# Substitutions in an antibody Fv designed against a DUF4325 protein

The target, a DUF4325 domain-containing protein from Pseudomonadota: MKSLIEINISKQFSREPAGRFPTDGPFCGEIFRKEFLIPALAQGERVVVILDGTEGYGSSFLDESFGGLVRNEGFNSEELHRRITIVSQEDESLSEEVWDYVDTAKPRAK

The starting Fv: VH: EVQLVESGGGLVQPGGSLRLSCAASGFDLDGHTISWVRQAPGKGLEWVASINPYNGRTDYADSVKGRFTISADTSKNTAYLQMNSLRAEDTAVYYCARPSFFSVALALWGQGTLVTVSS VL: DIQMTQSPSSLSASVGDRVTITCRASQDIIFLLAWYQQKPGKAPKLLIYSADQLESGVPSRFSGSGSGTDFTLTISSLQPEDFATYYCQQYWDTPYTFGQGTKVEIK

In silico complex, binder last:
Amino acid sequence: MKSLIEINISKQFSREPAGRFPTDGPFCGEIFRKEFLIPALAQGERVVVILDGTEGYGSSFLDESFGGLVRNEGFNSEELHRRITIVSQEDESLSEEVWDYVDTAKPRAK
Amino acid sequence: EVQLVESGGGLVQPGGSLRLSCAASGFDLDGHTISWVRQAPGKGLEWVASINPYNGRTDYADSVKGRFTISADTSKNTAYLQMNSLRAEDTAVYYCARPSFFSVALALWGQGTLVTVSS
Amino acid sequence: DIQMTQSPSSLSASVGDRVTITCRASQDIIFLLAWYQQKPGKAPKLLIYSADQLESGVPSRFSGSGSGTDFTLTISSLQPEDFATYYCQQYWDTPYTFGQGTKVEIK
Repeated sequence: MKSLIEINISKQFSREPAGRFPTDGPFCGEIFRKEFLIPALAQGERVVVILDGTEGYGSSFLDESFGGLVRNEGFNSEELHRRITIVSQEDESLSEEVWDYVDTAKPRAK
Repeated sequence: EVQLVESGGGLVQPGGSLRLSCAASGFDLDGHTISWVRQAPGKGLEWVASINPYNGRTDYADSVKGRFTISADTSKNTAYLQMNSLRAEDTAVYYCARPSFFSVALALWGQGTLVTVSS
Repeated sequence: DIQMTQSPSSLSASVGDRVTITCRASQDIIFLLAWYQQKPGKAPKLLIYSADQLESGVPSRFSGSGSGTDFTLTISSLQPEDFATYYCQQYWDTPYTFGQGTKVEIK
């Protein structure tokens, strides 16, 4: 298992991520979570997610991407704080927003 | 065996054009960013361009913007660098490279193809 | 453009020596820095990514450190096969610039 895995959203995923589910578009939060976040968390001790370089982020995208780790994927907030680092030099408030979604998310039944 | 193989280098006059190819084998191109990096004889490395076939993003060095075009044909598992309006300072070995899953840093390199621009 | 300045431009050392190479960025690149080794007539080889993460298959005598603007590549005990030129590269922002290189010669 690698010590660190980098994910750069604007370079590897999209400059215009948006929406929650595939019905909202191809660069949505559910796809990012399942295709980028989950594989990285499975293979690395730590994951750095770089938010810089996009046209911006909507709440739906961030919540489904990161809050969805708690709701749908079996992670807890404490583990995610240890393992994920958010880099957002362009807008430092995005890191707080991501952690708010993670910290308030609750596991879904099933 | 995972590898990248460049081709299409050669001698060309200033103002001319050339297309380089970067053929991927052992992996699917569409899952990876491909970069071109060049090295003039006896000089250091210079990043030239990158393409991400997944989202279509391209990036170019200022020295080549408007003259070079990077592209990918995933059905042929090959990336290309179209070089137009060539200048003597474009003379270099051109490498293609891709990252690993773990970072944008360039983990896999081809062996390079030489482009010589002279009258 | 982010300028990457390596020092020294060349050095000579004996087998077994500890060698350090520095790389300075003209602006904050956090830790998005790679180190490459290049031997004559060969393509570059990735040694270090994310400033301090050792690439798979690279000997543990190689290590990286630093963040922000100041970065170091260290070879803890130089071996004859480490004769090469070493390059840093930032990948924070385009153009993804390389340092000028450091040639390491074995005495």

The site centres on the target's N-terminal strand, Leu4 to Asn8. The heavy chain also reaches target helices around Gln12 and Phe36, while the light chain covers target Val48, Ile50 and Gln89. Numbering is sequential along each chain.

All structures and binding effects here are model predictions, not experimental findings. Each mutant is built on and compared with the reference, the best design so far.

## Heavy-chain Ser103→Asp / light-chain Phe31→Leu

Heavy-chain Ser103 rests against target Glu6, and light-chain Phe31 against target Val48. This mutant is predicted to bind worse and is dropped.

Asp103 forms a salt bridge with target Lys2 but sits close to the like-charged Glu6. Leu31 loses Val48, and heavy-chain Phe102 loses its backbone hydrogen bond to Glu6. Either substitution could be responsible.

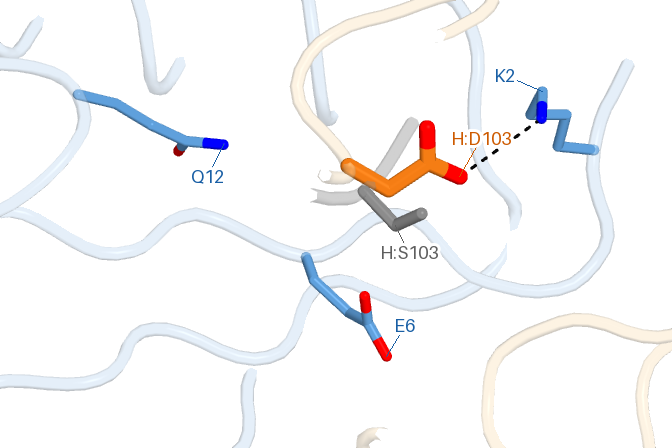
Heavy-chain Ser103→Asp with target Lys2, Glu6 and Gln12; close-ups show the old side chain gray, the new one orange and target residues blue. Throughout, dashed lines are the polar contacts of just the one model drawn; the text counts only contacts that most of the models share.

## Light-chain Leu32→Met

Leu32 packs against target Ile50. In the model, methionine is a roughly neutral change for binding, so the reference stands.

Met32 keeps Ile50 and also reaches target Glu6. A flexible hydrophobic side chain of similar size apparently does the same job.

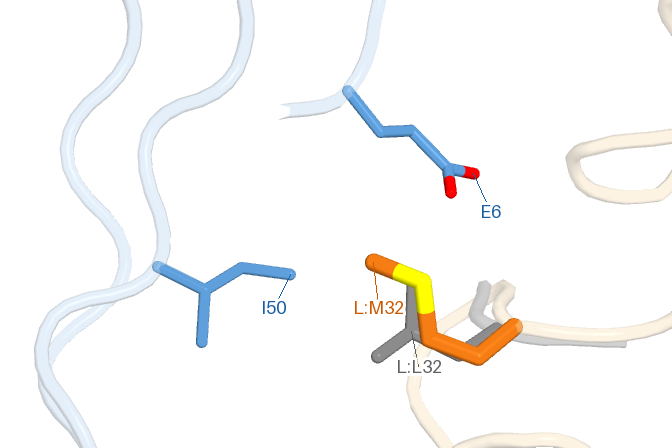
Light-chain Leu32→Met with target Glu6 and Ile50.

## Heavy-chain Phe101→Leu / light-chain Gln53→Arg

Heavy-chain Phe101 lies on target Ile5, Pro39, Ala40 and Gln43, and light-chain Gln53 on target Leu4. The pair severely compromises predicted affinity and is discarded.

No reliable binding pose emerges. A smaller hydrophobic side chain and a new positive charge arrive together, and this mutant cannot separate their effects.

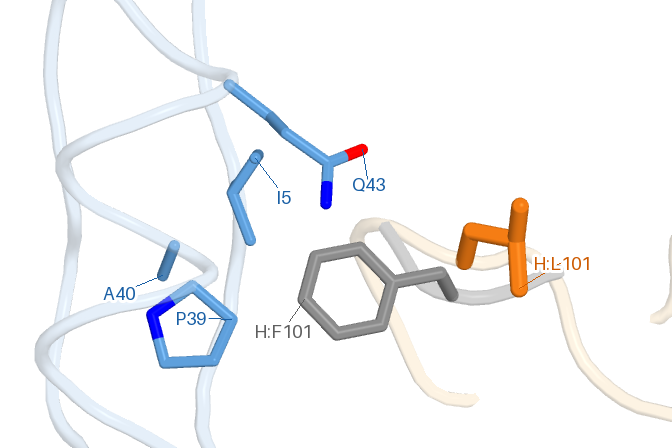
Heavy-chain Phe101→Leu, laid onto the reference's pose, with target Ile5, Pro39, Ala40 and Gln43.

## Light-chain Tyr49→Asp

Tyr49, a framework residue, hydrogen-bonds to the backbone of target Leu4. With aspartate here, binding should weaken greatly, and tyrosine stays.

Asp49 trades that bond for a salt bridge with target Lys2, while heavy-chain Phe102 shifts off Lys2. The ion pair seems a poor replacement for tyrosine's reach and bulk.

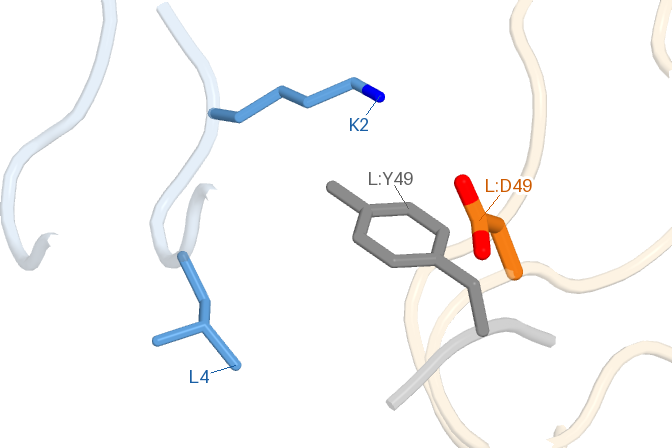
Light-chain Tyr49→Asp with target Lys2 and Leu4.

## Light-chain Gln53→Glu / Tyr91→Arg

Gln53 touches target Leu4. Tyr91 packs against and hydrogen-bonds to target Glu6, and its backbone bonds to target Lys11. This mutant is predicted to bind far worse and is not kept.

The complex cannot be placed with confidence. Arginine might seem a natural partner for Glu6, but it removes a packing ring and puts positive charge near Lys11. Glu53 may also contribute.

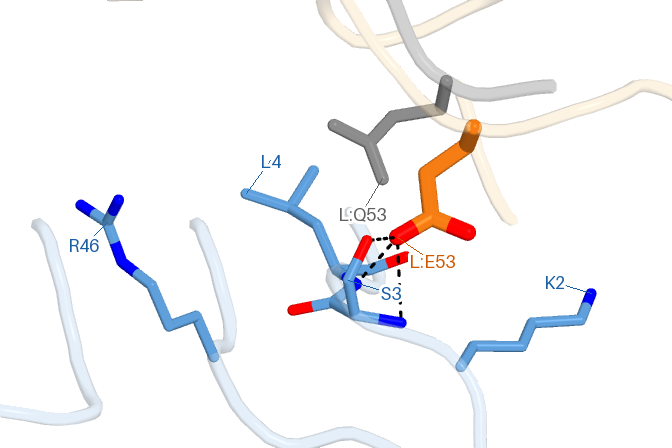
Light-chain Gln53→Glu with target Lys2, Ser3, Leu4 and Arg46.

## Light-chain Leu54→Gly / Tyr91→Trp

Leu54 only grazes target Lys2, while Tyr91 engages target Glu6 and Lys11. Together, the substitutions are a predicted setback for binding, leaving the reference unchanged.

Gly54 gains a backbone hydrogen bond to Lys2, but light-chain Glu55 loses its salt bridge there. Trp91 keeps the Lys11 bond and loses both Glu6 contacts. The missing hydroxyl is a plausible cause, though it is not isolated.

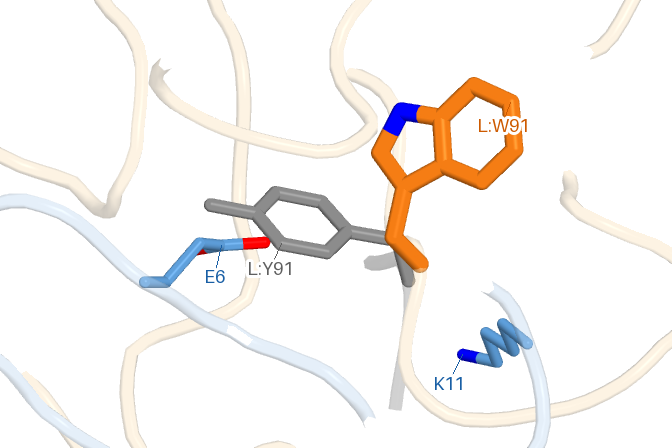
Light-chain Tyr91→Trp with target Glu6 and Lys11.

## Heavy-chain Gly31→Arg / Phe101→Leu

Gly31 has no steady target contact, and Phe101 covers target Ile5, Pro39, Ala40 and Gln43. The pair boosts predicted affinity and becomes the reference.

Arg31 just brushes target Glu35, and Leu101 only skims Ile5 and Gln43. These sparse contacts do not explain the gain, although attraction between Arg31 and Glu35 may help. Leucine's acceptance here casts suspicion on light-chain Arg53 in the earlier pairing.

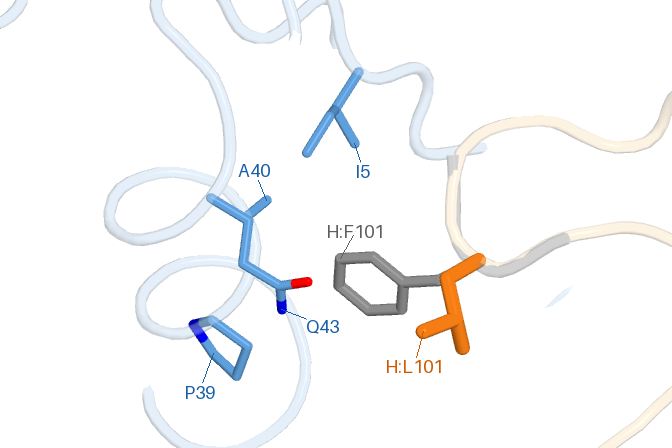
Heavy-chain Phe101→Leu with target Ile5, Pro39, Ala40 and Gln43.

## Heavy-chain Arg31→Tyr

Arg31 sits at the fringe of the interface, by target Glu35. When tyrosine replaces it, binding is expected to weaken, so arginine remains.

Tyr31 finds no lasting partner. This fits a useful role for positive charge, since electrostatic attraction needs no tight packing.

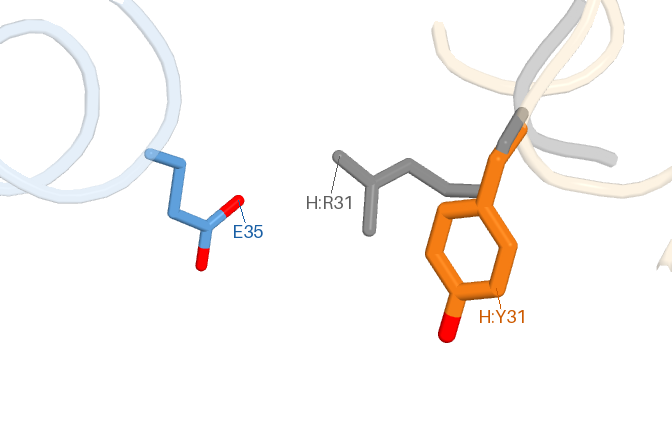
Heavy-chain Arg31→Tyr with target Glu35.

## Light-chain Tyr49→Leu

Tyr49 still bonds to the backbone of target Leu4. The leucine mutant is predicted to bind worse and is set aside.

Leu49 makes no stable target contact, and light-chain Ile30 slips off target Gln89. Both replacements at position 49 lose the Leu4 bond, suggesting that a hydroxyl on a long, rigid side chain is what matters.

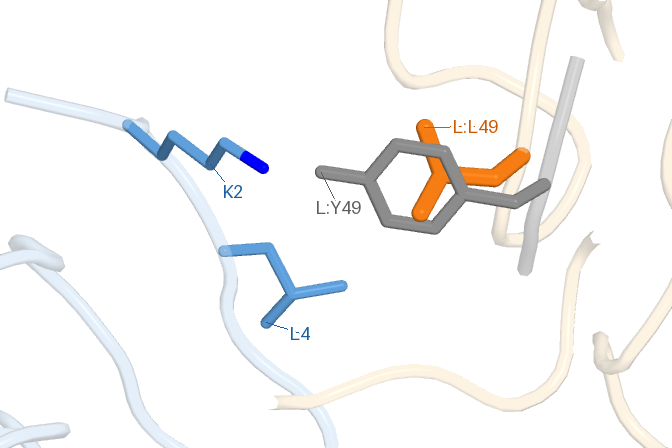
Light-chain Tyr49→Leu with target Lys2 and Leu4.

## Heavy-chain Ser103→Gly

Ser103 leans on target Glu6. Glycine is computed to be about neutral for binding and is not adopted.

Gly103 takes over the backbone-to-backbone bond with Glu6 from heavy-chain Phe102, and its backbone also bonds to target Gln12. The loop appears to compensate through its main chain, making serine's hydroxyl dispensable.

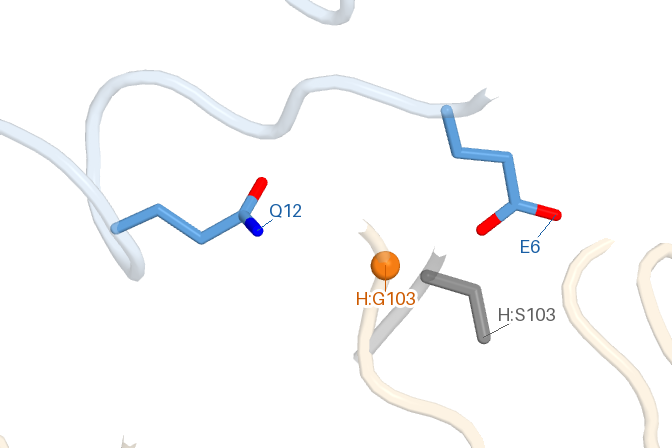
Heavy-chain Ser103→Gly with target Glu6 and Gln12.

## Light-chain Ile30→Asn

Ile30 packs against target Gln89. The substitution sharply compromises modelled affinity, and isoleucine is retained.

Asn30 makes only glancing contact with target Val87 and Gln89. Although glutamine is polar, its methylene groups offer a packing surface, which probably suits isoleucine better than a short amide.

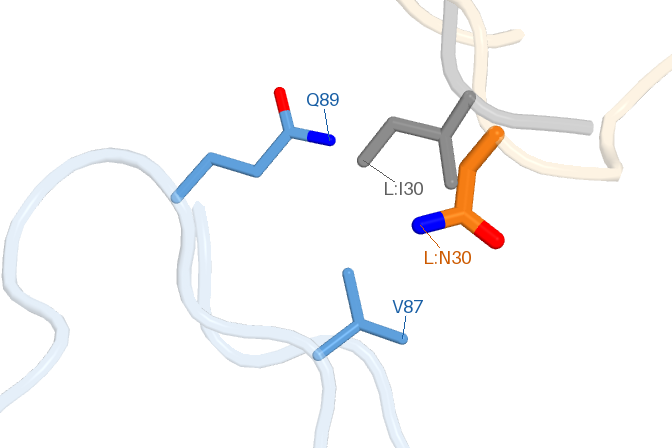
Light-chain Ile30→Asn with target Val87 and Gln89.

## Heavy-chain Phe102→Trp / light-chain Asp28→His

Heavy-chain Phe102 packs on target Lys2 and Ile5 and pairs with the backbone of target Glu6. Light-chain Asp28 hydrogen-bonds to target Gln89. With both replaced, binding should persist largely unchanged, so the reference holds.

Trp102 keeps these contacts and adds target Gln43, while His28 disengages. A gain and a loss may cancel, or both may be minor.

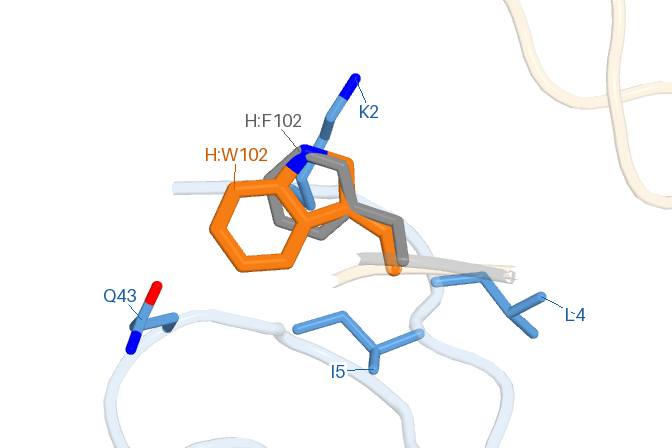
Heavy-chain Phe102→Trp with target Lys2, Leu4, Ile5 and Gln43.

## Heavy-chain Arg57→Asn

Arg57 hydrogen-bonds to the backbone of target Ser10 and lies against target Arg15. This mutant is predicted to bind better and is the new reference.

Asn57 gives up the Ser10 bond but still touches Arg15. Relief of repulsion between the two arginines likely outweighs the lost bond.

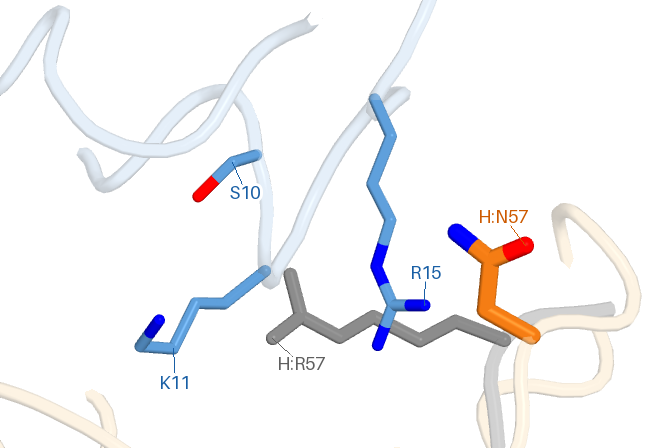
Heavy-chain Arg57→Asn with target Ser10, Lys11 and Arg15.

## Light-chain Phe31→Tyr

Phe31 sits on target Val48. Tyrosine is a major predicted setback for binding and is not carried forward.

Tyr31 still packs on Val48, so the contacts do not account for the drop. One possibility is that the added hydroxyl is poorly accommodated on this hydrophobic patch.

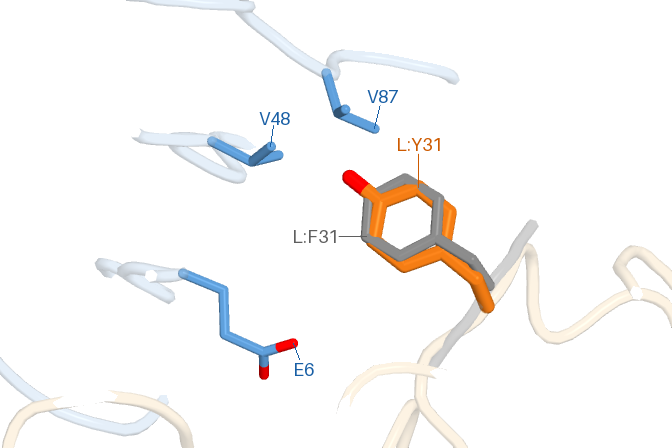
Light-chain Phe31→Tyr with target Glu6, Val48 and Val87.

## Heavy-chain Val104→Leu

Val104 touches target Gln12. The substitution boosts computed affinity and joins the reference.

Leu104 keeps Gln12 and extends to target Asn8 and Lys11. The longer side chain probably fills space that valine leaves open.

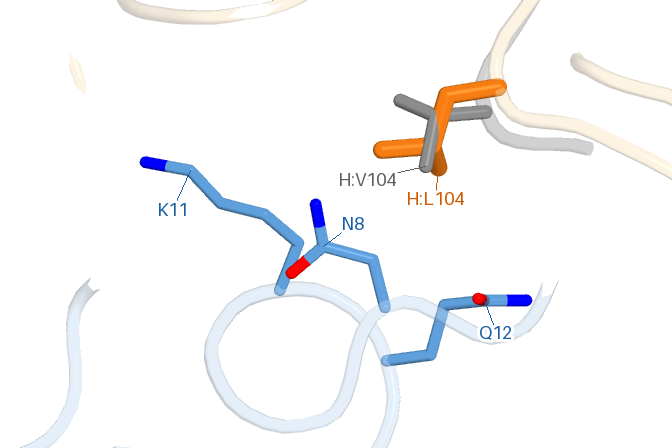
Heavy-chain Val104→Leu with target Asn8, Lys11 and Gln12.

## The resulting design

The best design overall: VH: EVQLVESGGGLVQPGGSLRLSCAASGFDLDRHTISWVRQAPGKGLEWVASINPYNGNTDYADSVKGRFTISADTSKNTAYLQMNSLRAEDTAVYYCARPSLFSLALALWGQGTLVTVSS VL: DIQMTQSPSSLSASVGDRVTITCRASQDIIFLLAWYQQKPGKAPKLLIYSADQLESGVPSRFSGSGSGTDFTLTISSLQPEDFATYYCQQYWDTPYTFGQGTKVEIK

It carries heavy-chain Gly31→Arg / Arg57→Asn / Phe101→Leu / Val104→Leu, with the light chain unchanged. It is predicted to bind far better than the starting Fv, with a confidently modelled interface.

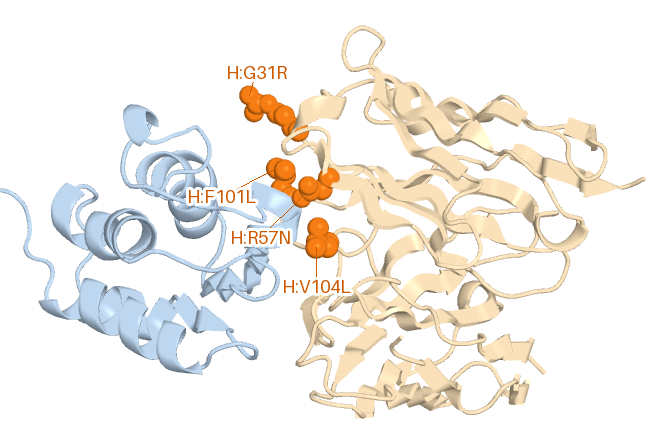
The whole final complex, target pale blue and binder pale orange, with side chains that differ from the start as orange spheres.

## What this target wants from a binder

The predictions favor close engagement of the target's N-terminal strand. Light-chain Tyr49 bonds to the Leu4 backbone, and light-chain Ser50 and Tyr91 bond to Glu6. On the heavy chain, an aromatic residue at 102 covers target Lys2 and Ile5, beside a small, uncharged residue at 103.

They also favor nonpolar packing on either side. Light-chain Ile30, Phe31 and Leu32 (or methionine) meet target Gln89, Val48 and Ile50 respectively, and heavy-chain Leu104 reaches target Asn8, Lys11 and Gln12. Heavy-chain Tyr54 and light-chain Trp92 add aromatic contacts that no mutant tests.

Charge appears to matter locally. Heavy-chain 31 prefers arginine to tyrosine near target Glu35, while neutral heavy-chain Asn57 suits target Arg15, which forms a salt bridge with heavy-chain Asp59 in the final model.

The predictions argue against adding polar groups at light-chain 30 or 31, replacing light-chain Tyr49, or placing positive charge beside target Arg15. Replacing light-chain Gln53 or Tyr91 also looks risky, though both are changed only in pairs. A new salt bridge or an extra contact does not by itself mean better predicted binding.